# Tuning a nanobody against a SurA-like protein

The target is a SurA-like protein from Actinoplanes.

Target sequence: MVVVASLALAGLSACRSEPAVAAYVGDTRITEKRVQDIWDDARAAFTRNPAASAPATDPETGALNAPASGTDPAALPITRADIVNVLVSRELLNRVAARHNVTVPADLAYDQIAGKLRLPENAEYVRLYTQYIALLSVVEQSVQRPAPLTDDDLRDIYQRFGANGALDAGTTFESFRSTLPEQAVQQLQAAVTVRTEVREIAEPLDVTINPRYQPLEIGLYGIQNSQVSPIYQLVAAELGDESAVPVTDVS

Starting nanobody, numbered sequentially along the chain: QVQLVESGGALVQPGGSLRLSCAASGFTISDASTRWYRQAPGKEREWVAGIGSDSDDTSYEDSVKGRFTISRDDARNTVYLQMNSLKPEDTAVYYCAAFDASDDPFPRLIIYWGQGTQVTVSS

In silico complex, binder last:
Amino acid sequence: MVVVASLALAGLSACRSEPAVAAYVGDTRITEKRVQDIWDDARAAFTRNPAASAPATDPETGALNAPASGTDPAALPITRADIVNVLVSRELLNRVAARHNVTVPADLAYDQIAGKLRLPENAEYVRLYTQYIALLSVVEQSVQRPAPLTDDDLRDIYQRFGANGALDAGTTFESFRSTLPEQAVQQLQAAVTVRTEVREIAEPLDVTINPRYQPLEIGLYGIQNSQVSPIYQLVAAELGDESAVPVTDVS
Amino acid sequence: QVQLVESGGALVQPGGSLRLSCAASGFTISDASTRWYRQAPGKEREWVAGIGSDSDDTSYEDSVKGRFTISRDDARNTVYLQMNSLKPEDTAVYYCAAFDASDDPFPRLIIYWGQGTQVTVSS
């Protein structure tokens, strides 16, 4: 009874593995292939229209219009982590928007946001990011009774400002809190309220982020100090408490 | 506290005119790019016209060019949409949105929306 041998050669031509998953948001899969396709699209758009992506520069002074530190005008201004972030953010904010019974139009001001991202408006990433911002804005504007900012909220905001070079040397937490404009406080309160809603919606969905994209935060109050600087968040919802192993639990 | 409020929507006969207003509070409208959108019954919201922080930077959707004019009054912190030669197909709720509106020192990246004003064109 000889059964076998020649089948092994045919079987070894089997394909490579399935595309890896970048994230799960409930039953929604965000694949590495989708991330790569959006990256390739952004790269192609960036290459075809470099003038639309170039920062403004004053060659005589080098002030105000000069690129921010760490910004290479020739480099694509987004990472694959940024793409995963915007896709996850859209998934969660769509669910928050549905809770508020609000929607956003498909035809948005993509050209206005494109300049802030240093990408041409026809890049798919620009469409995704603009939709995320539009969802965020309608959700925040629908908040009826925003929660007051806690001391912990204010300390986190202060630390985020400091980490992004937006505080003068020697600025204390007490000086910072006493000089916040009232309008900024009201906006931050709405963002913190939405942060709570995002956390509530994300928990039962068992959001899972591939470790290569961690940490991942859903940005809820984005700041851009100049059009050449990165966007940073004063309020964000960290994801992955369930997907991360605490380093400090060894004792 | 930050808001856009549209006004000026009305019932008008075909060929008539209306001026819509988008009044901003809590920020300076001349620092923003402002757009008008409209949503007809059963349709998606569509872009109509835009004005940049430079008030000469205006743009229009093809079906309204030559009939609609967007403008801004910085003293009143208000953007206008002058609508002439109105047609039944212009019937919609008209919305304004402000982009790149920021307060110093927080140049926030967000979009502000108004609640809309109804324009009805029928005989």

All structures here are computer models, and every effect on binding is predicted from them rather than measured.

## Design 1

Q: What does valine in place of the nanobody's Phe99, in CDR3, do?

A: Predicted binding is weaker, so the start remains the working design. Phe99 rests against the target's Ala109 and Gln112. Valine may be too short to reach them, though the variant cannot be placed reliably.

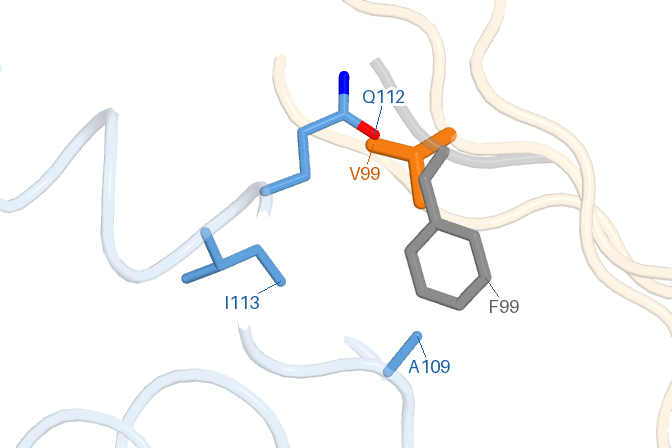
Valine (orange) in place of Phe99 (gray), beside target Ala109, Gln112 and Ile113 (blue). In every panel, a dashed line is a polar contact in that particular model; the discussion ignores those that don't recur across predictions.

## Design 2

Q: How does histidine fare in place of the binder's Leu109?

A: It makes a far poorer predicted binder. This CDR3 leucine nestles among target Lys116, Tyr129 and Ile231 while its backbone hydrogen-bonds to Gly222. The variant's pose is uncertain, but a polar ring probably suits this largely greasy pocket badly.

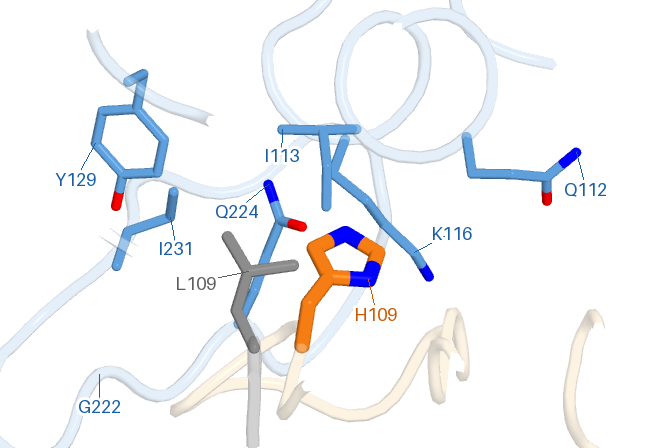
Histidine in place of Leu109, overlaid on the earlier pose near target Lys116, Tyr129 and Ile231.

## Design 3

Q: What about alanine in place of Leu109 and valine in place of Ile111, both in CDR3?

A: Predicted binding is much weaker, with no dependable pose. Ile111 normally lies against target Ile133 and Ala134. Trimming both side chains plausibly leaves hydrophobic gaps, though their effects cannot be separated.

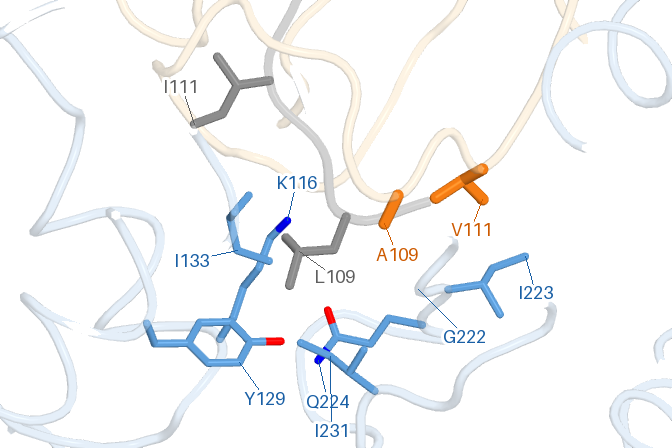
Alanine and valine in place of Leu109 and Ile111, near target Tyr129 and Ile133.

## Design 4

Q: What if CDR3 takes glutamate in place of Phe99 and phenylalanine in place of Arg108?

A: The result is a poorer predicted binder. The mutations remove both the ring beside target Ala109 and the arginine's salt bridge to target Glu140. Either loss could matter, and the new contacts are unresolved.

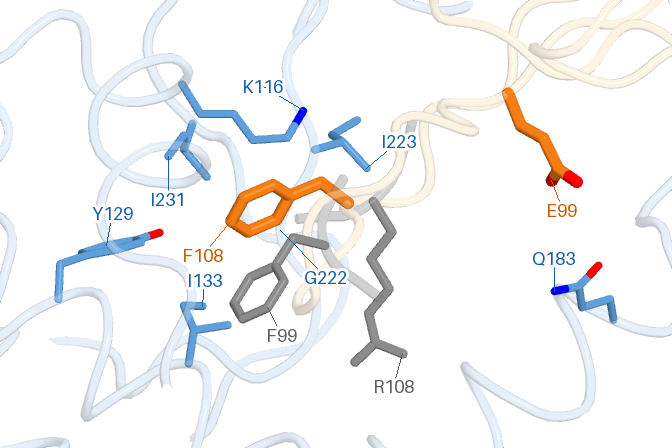
Glutamate and phenylalanine in place of Phe99 and Arg108, with target Lys116, Tyr129 and Ile223.

## Design 5

Q: What follows from methionine in place of the binder's Leu109 and asparagine in place of Ile110?

A: Predicted binding is about the same, and the working design stays. The nanobody shifts: Met109 meets target Ile113, while Asn110 gives up isoleucine's packing on target Ser137 and only grazes Gln141. New hydrogen bonds from CDR1 may offset the lost contacts.

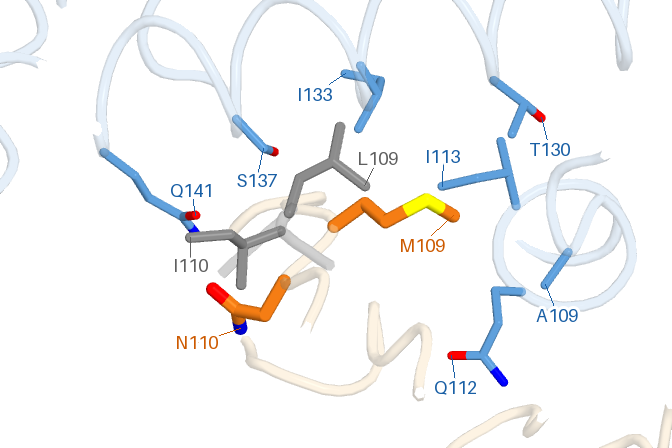
Methionine and asparagine in place of Leu109 and Ile110 near target Ile113 and Ser137, with the old binder overlaid on the new pose.

## Design 6

Q: How about asparagine in place of Gly26 in CDR1, with tyrosine in place of Ile111 in CDR3?

A: Predicted binding is weaker. Gly26 only brushes target Gln183, whereas Ile111 sits against Ile133 and Ala134. Tyrosine may crowd that patch, but without a trustworthy pose neither mutation can be singled out.

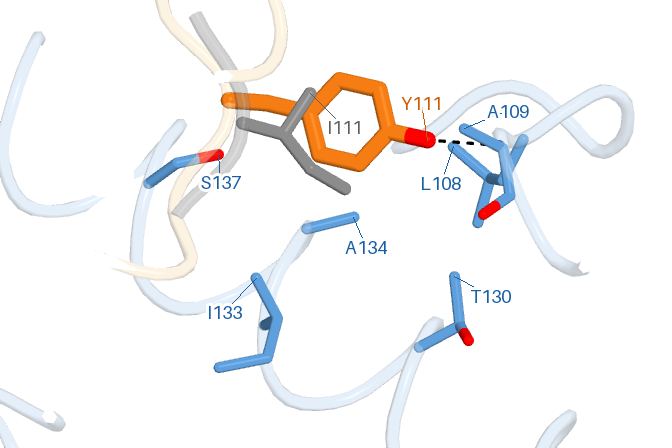
Tyrosine in place of Ile111, near target Ile133, Ala134 and Ser137.

## Design 7

Q: What happens with glycine in place of Ser55 in CDR2 and aspartate in place of Pro105 in CDR3?

A: Predicted binding is stronger, and both mutations enter the working design. Neither new residue touches the target steadily, and of the old pair only the proline grazed it, at Pro181. Elsewhere, binder Arg35 gains a salt bridge to target Asp107 and a hydrogen bond to Leu108's backbone, while binder Phe106 reaches target Leu234. The benefit seems indirect, perhaps through altered loop flexibility.

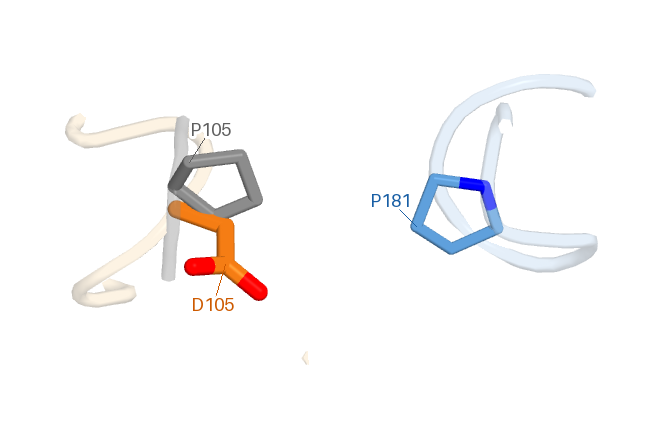
Aspartate in place of the binder's Pro105, near target Pro181.

## Design 8

Q: What does threonine in place of Ser33, in CDR1, change?

A: It gives a far better predicted binder and is carried forward. Serine simply leans on target Gln112, while threonine keeps that contact and adds a hydrogen bond. Its extra methyl group may hold the hydroxyl in a suitable orientation.

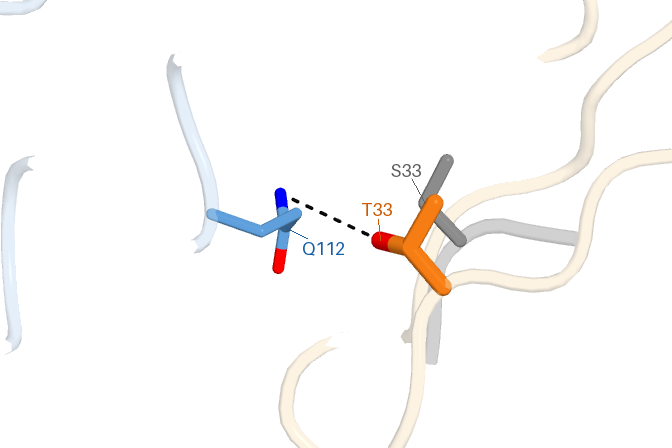
Threonine in place of Ser33, beside target Gln112.

## Design 9

Q: How does CDR3 respond to threonine in place of Ile110 and methionine in place of Ile111?

A: Predicted binding is much weaker. Together the isoleucines cover a target helix at Ile133, Ala134, Leu136 and Ser137. A small polar residue and a flexible one may cover it less snugly, although no reliable pose confirms this.

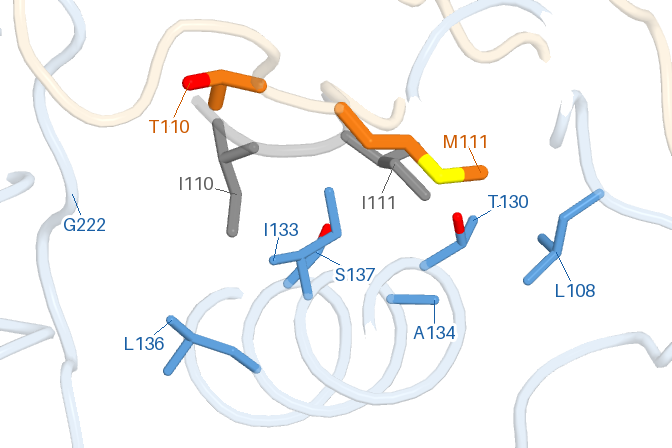
Threonine and methionine in place of Ile110 and Ile111, overlaid on the earlier pose near target Ile133 and Ser137.

## Design 10

Q: What comes of glycine in place of the binder's Pro107 and phenylalanine in place of Ile110?

A: This is a better predicted binder and becomes the working design. Gly107 loses proline's packing on target Ile223 and Gln224 but keeps the backbone hydrogen bond to Gln224. Phe110 stays on target Ser137, trading Ile133 and Leu136 for Glu140 and Gln141, and binder Tyr112 regains a hydrogen bond to target Gln187. The broad ring may suit this helix face, but neither mutation is tested alone.

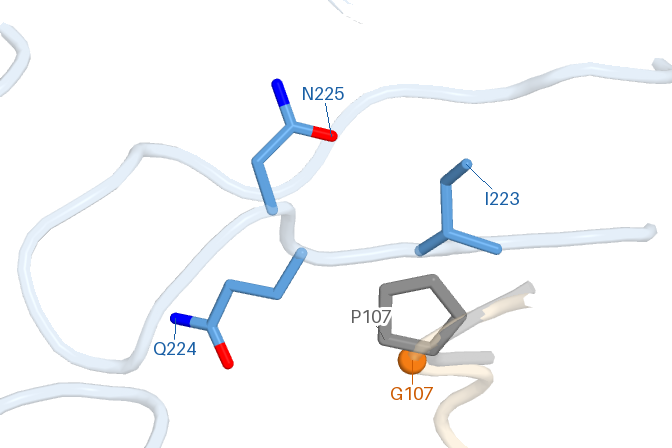
Glycine in place of Pro107, near target Ile223, Gln224 and Asn225.

## Design 11

Q: What about tyrosine in place of Phe99 and lysine in place of Phe110 in the binder?

A: Predicted binding is weaker despite new polar contacts. Tyr99 keeps the ring's packing and hydrogen-bonds to the backbone of target Ala109, while Lys110 forms a salt bridge with target Glu140. These may not repay the loss of Phe110's broader packing and of binder Tyr112's bond to target Gln187.

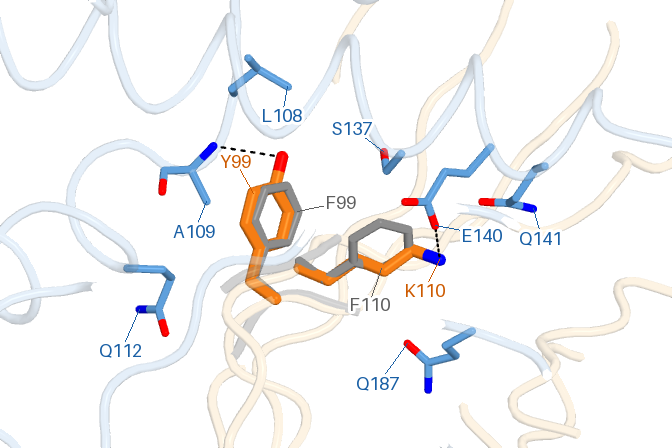
Tyrosine and lysine in place of Phe99 and Phe110, near target Ala109 and Glu140.

## Design 12

Q: What if the binder has asparagine in place of Thr33 and tyrosine in place of Asp103?

A: It is a far poorer predicted binder. Asn33 still touches target Gln112 but loses the hydrogen bond. Tyr103 reaches target Gln183, where aspartate had no lasting contact. Design 8 suggests the missing bond matters, though tyrosine may also contribute.

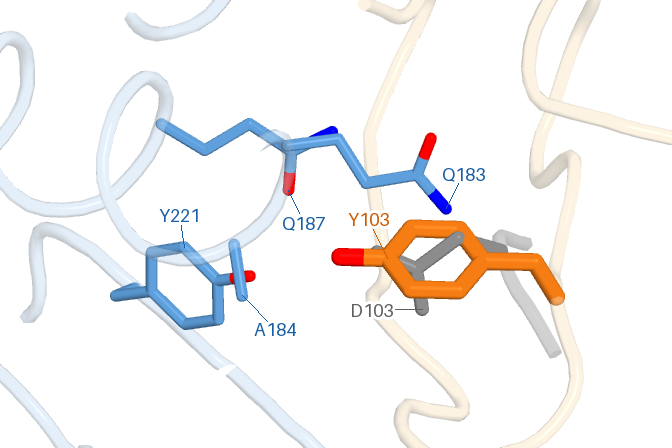
Tyrosine in place of Asp103, near target Gln183 and Gln187.

## Design 13

Q: How do alanine in place of Asp100 and arginine in place of Phe106 play out in CDR3?

A: Predicted binding is weaker. Alanine cannot keep the salt bridge to target Lys116. Arginine leaves the ring's site on target Phe161, Ala184 and Tyr221 for Ala166, Ile223 and Asn225. Losing either the charge pair or the aromatic packing could be costly.

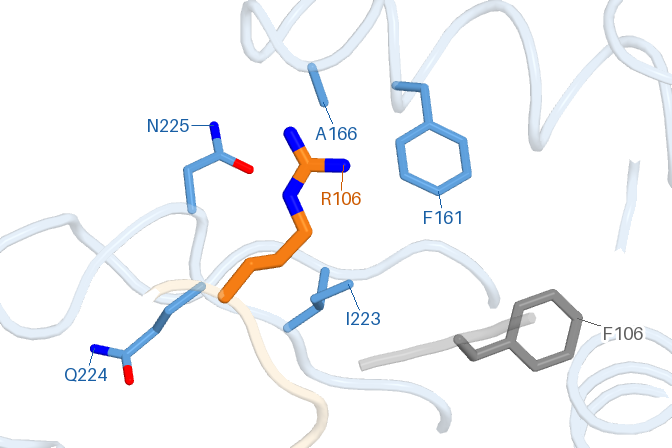
Arginine in place of Phe106 near target Phe161 and Ala166, with the old binder overlaid on the new pose.

## Design 14

Q: What results from leucine in place of the binder's Phe99 and threonine in place of Asp100?

A: Predicted binding is much weaker, and the nanobody sits differently. Position 99 moves from target Leu108, Ala109 and Gln112 to a patch around Phe161 and Pro181, and the salt bridge to Lys116 disappears. The original pair probably helps orient CDR3.

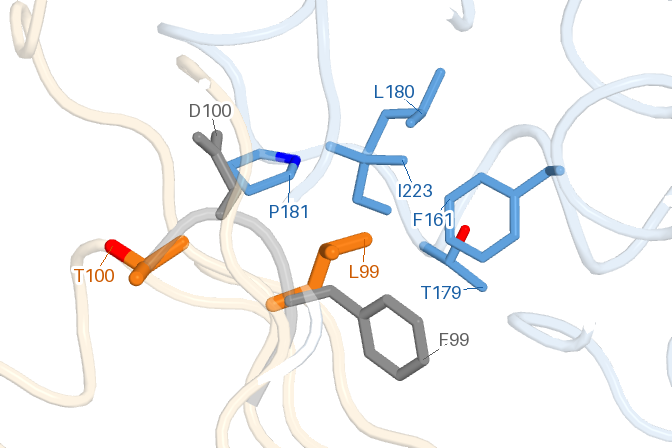
Leucine and threonine in place of Phe99 and Asp100 near target Phe161 and Pro181, with the old binder overlaid on the new pose.

## Design 15

Q: What does valine in place of the binder's Ile111 do alone?

A: It makes a poorer predicted binder. Valine retains the contact with target Ile133 and the backbone hydrogen bond to Ser137, but no longer reaches Ala134. Isoleucine's extra carbon appears to fill useful space.

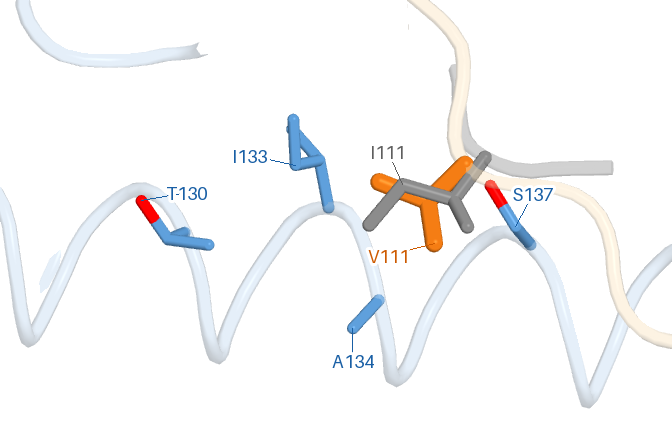
Valine in place of Ile111, beside target Ile133, Ala134 and Ser137.

## Design 16

Q: And leucine in place of Phe99 with alanine in place of Asp100, in CDR3?

A: Predicted binding is far weaker. As in design 14, the pose changes, with Leu99 on target Phe161 and Pro181 and no salt bridge to Lys116. The similar results suggest that neither threonine nor alanine can make up for what is removed.

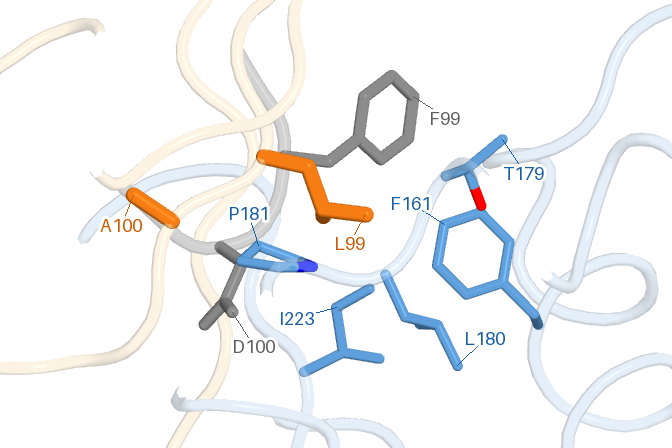
Leucine and alanine in place of Phe99 and Asp100 near target Phe161 and Pro181, with the old binder overlaid on the new pose.

## Design 17

Q: What if the binder carries arginine in place of Phe106 and phenylalanine in place of Arg108?

A: The swap gives a much poorer predicted binder. Arg106 leaves target Phe161 and hydrogen-bonds to Ala166's backbone. Phe108 still touches target Tyr221 but loses the salt bridge to Glu140 and the hydrogen bond to Leu220's backbone. Ring and charge each seem to need their own site.

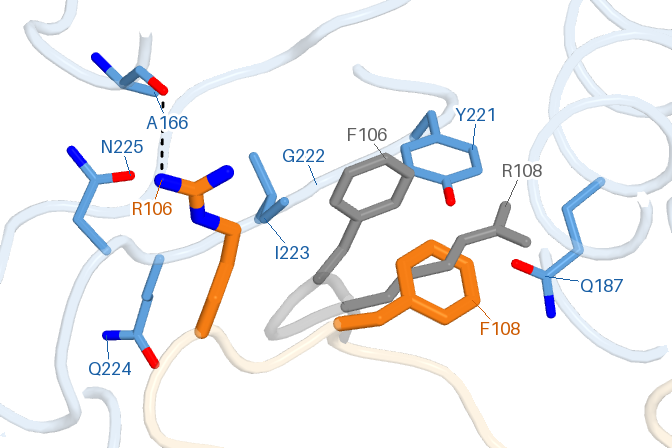
Arginine and phenylalanine in place of Phe106 and Arg108 near target Ala166 and Tyr221, with the old binder overlaid on the new pose.

## What this target wants

Design 10 is the best overall, a far better predicted binder than the start. It carries Thr33, Gly55, Asp105, Gly107 and Phe110.

Final sequence: QVQLVESGGALVQPGGSLRLSCAASGFTISDATTRWYRQAPGKEREWVAGIGSDGDDTSYEDSVKGRFTISRDDARNTVYLQMNSLKPEDTAVYYCAAFDASDDDFGRLFIYWGQGTQVTVSS

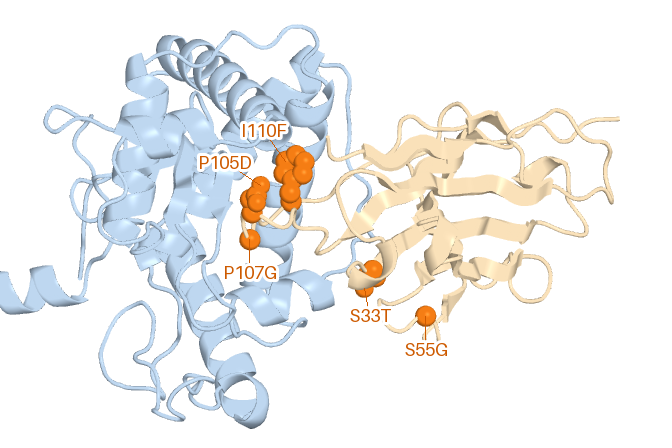
The final complex, with the target pale blue, the binder pale orange and side chains that differ from the start as orange spheres.

The predictions favor an interface carried by CDR3, with aromatic rings at binder positions 99, 106 and 110. These lie near target Ala109, Phe161 and Ser137, respectively. Position 109 suits a sizeable aliphatic side chain, and 111 suits isoleucine against target Ile133 and Ala134.

Around that packing, the models favor well-placed polar partners: binder Asp100 for target Lys116, binder Arg108 for target Glu140, and binder Thr33 for target Gln112. The backbone at binder positions 107 and 109 pairs with target Gln224 and Gly222.

The predictions argue against shrinking binder residues 99 or 111, putting histidine at 109, or making combinations that remove the CDR3 salt bridges. An added polar contact is no assurance of stronger predicted binding when it comes at the expense of packing.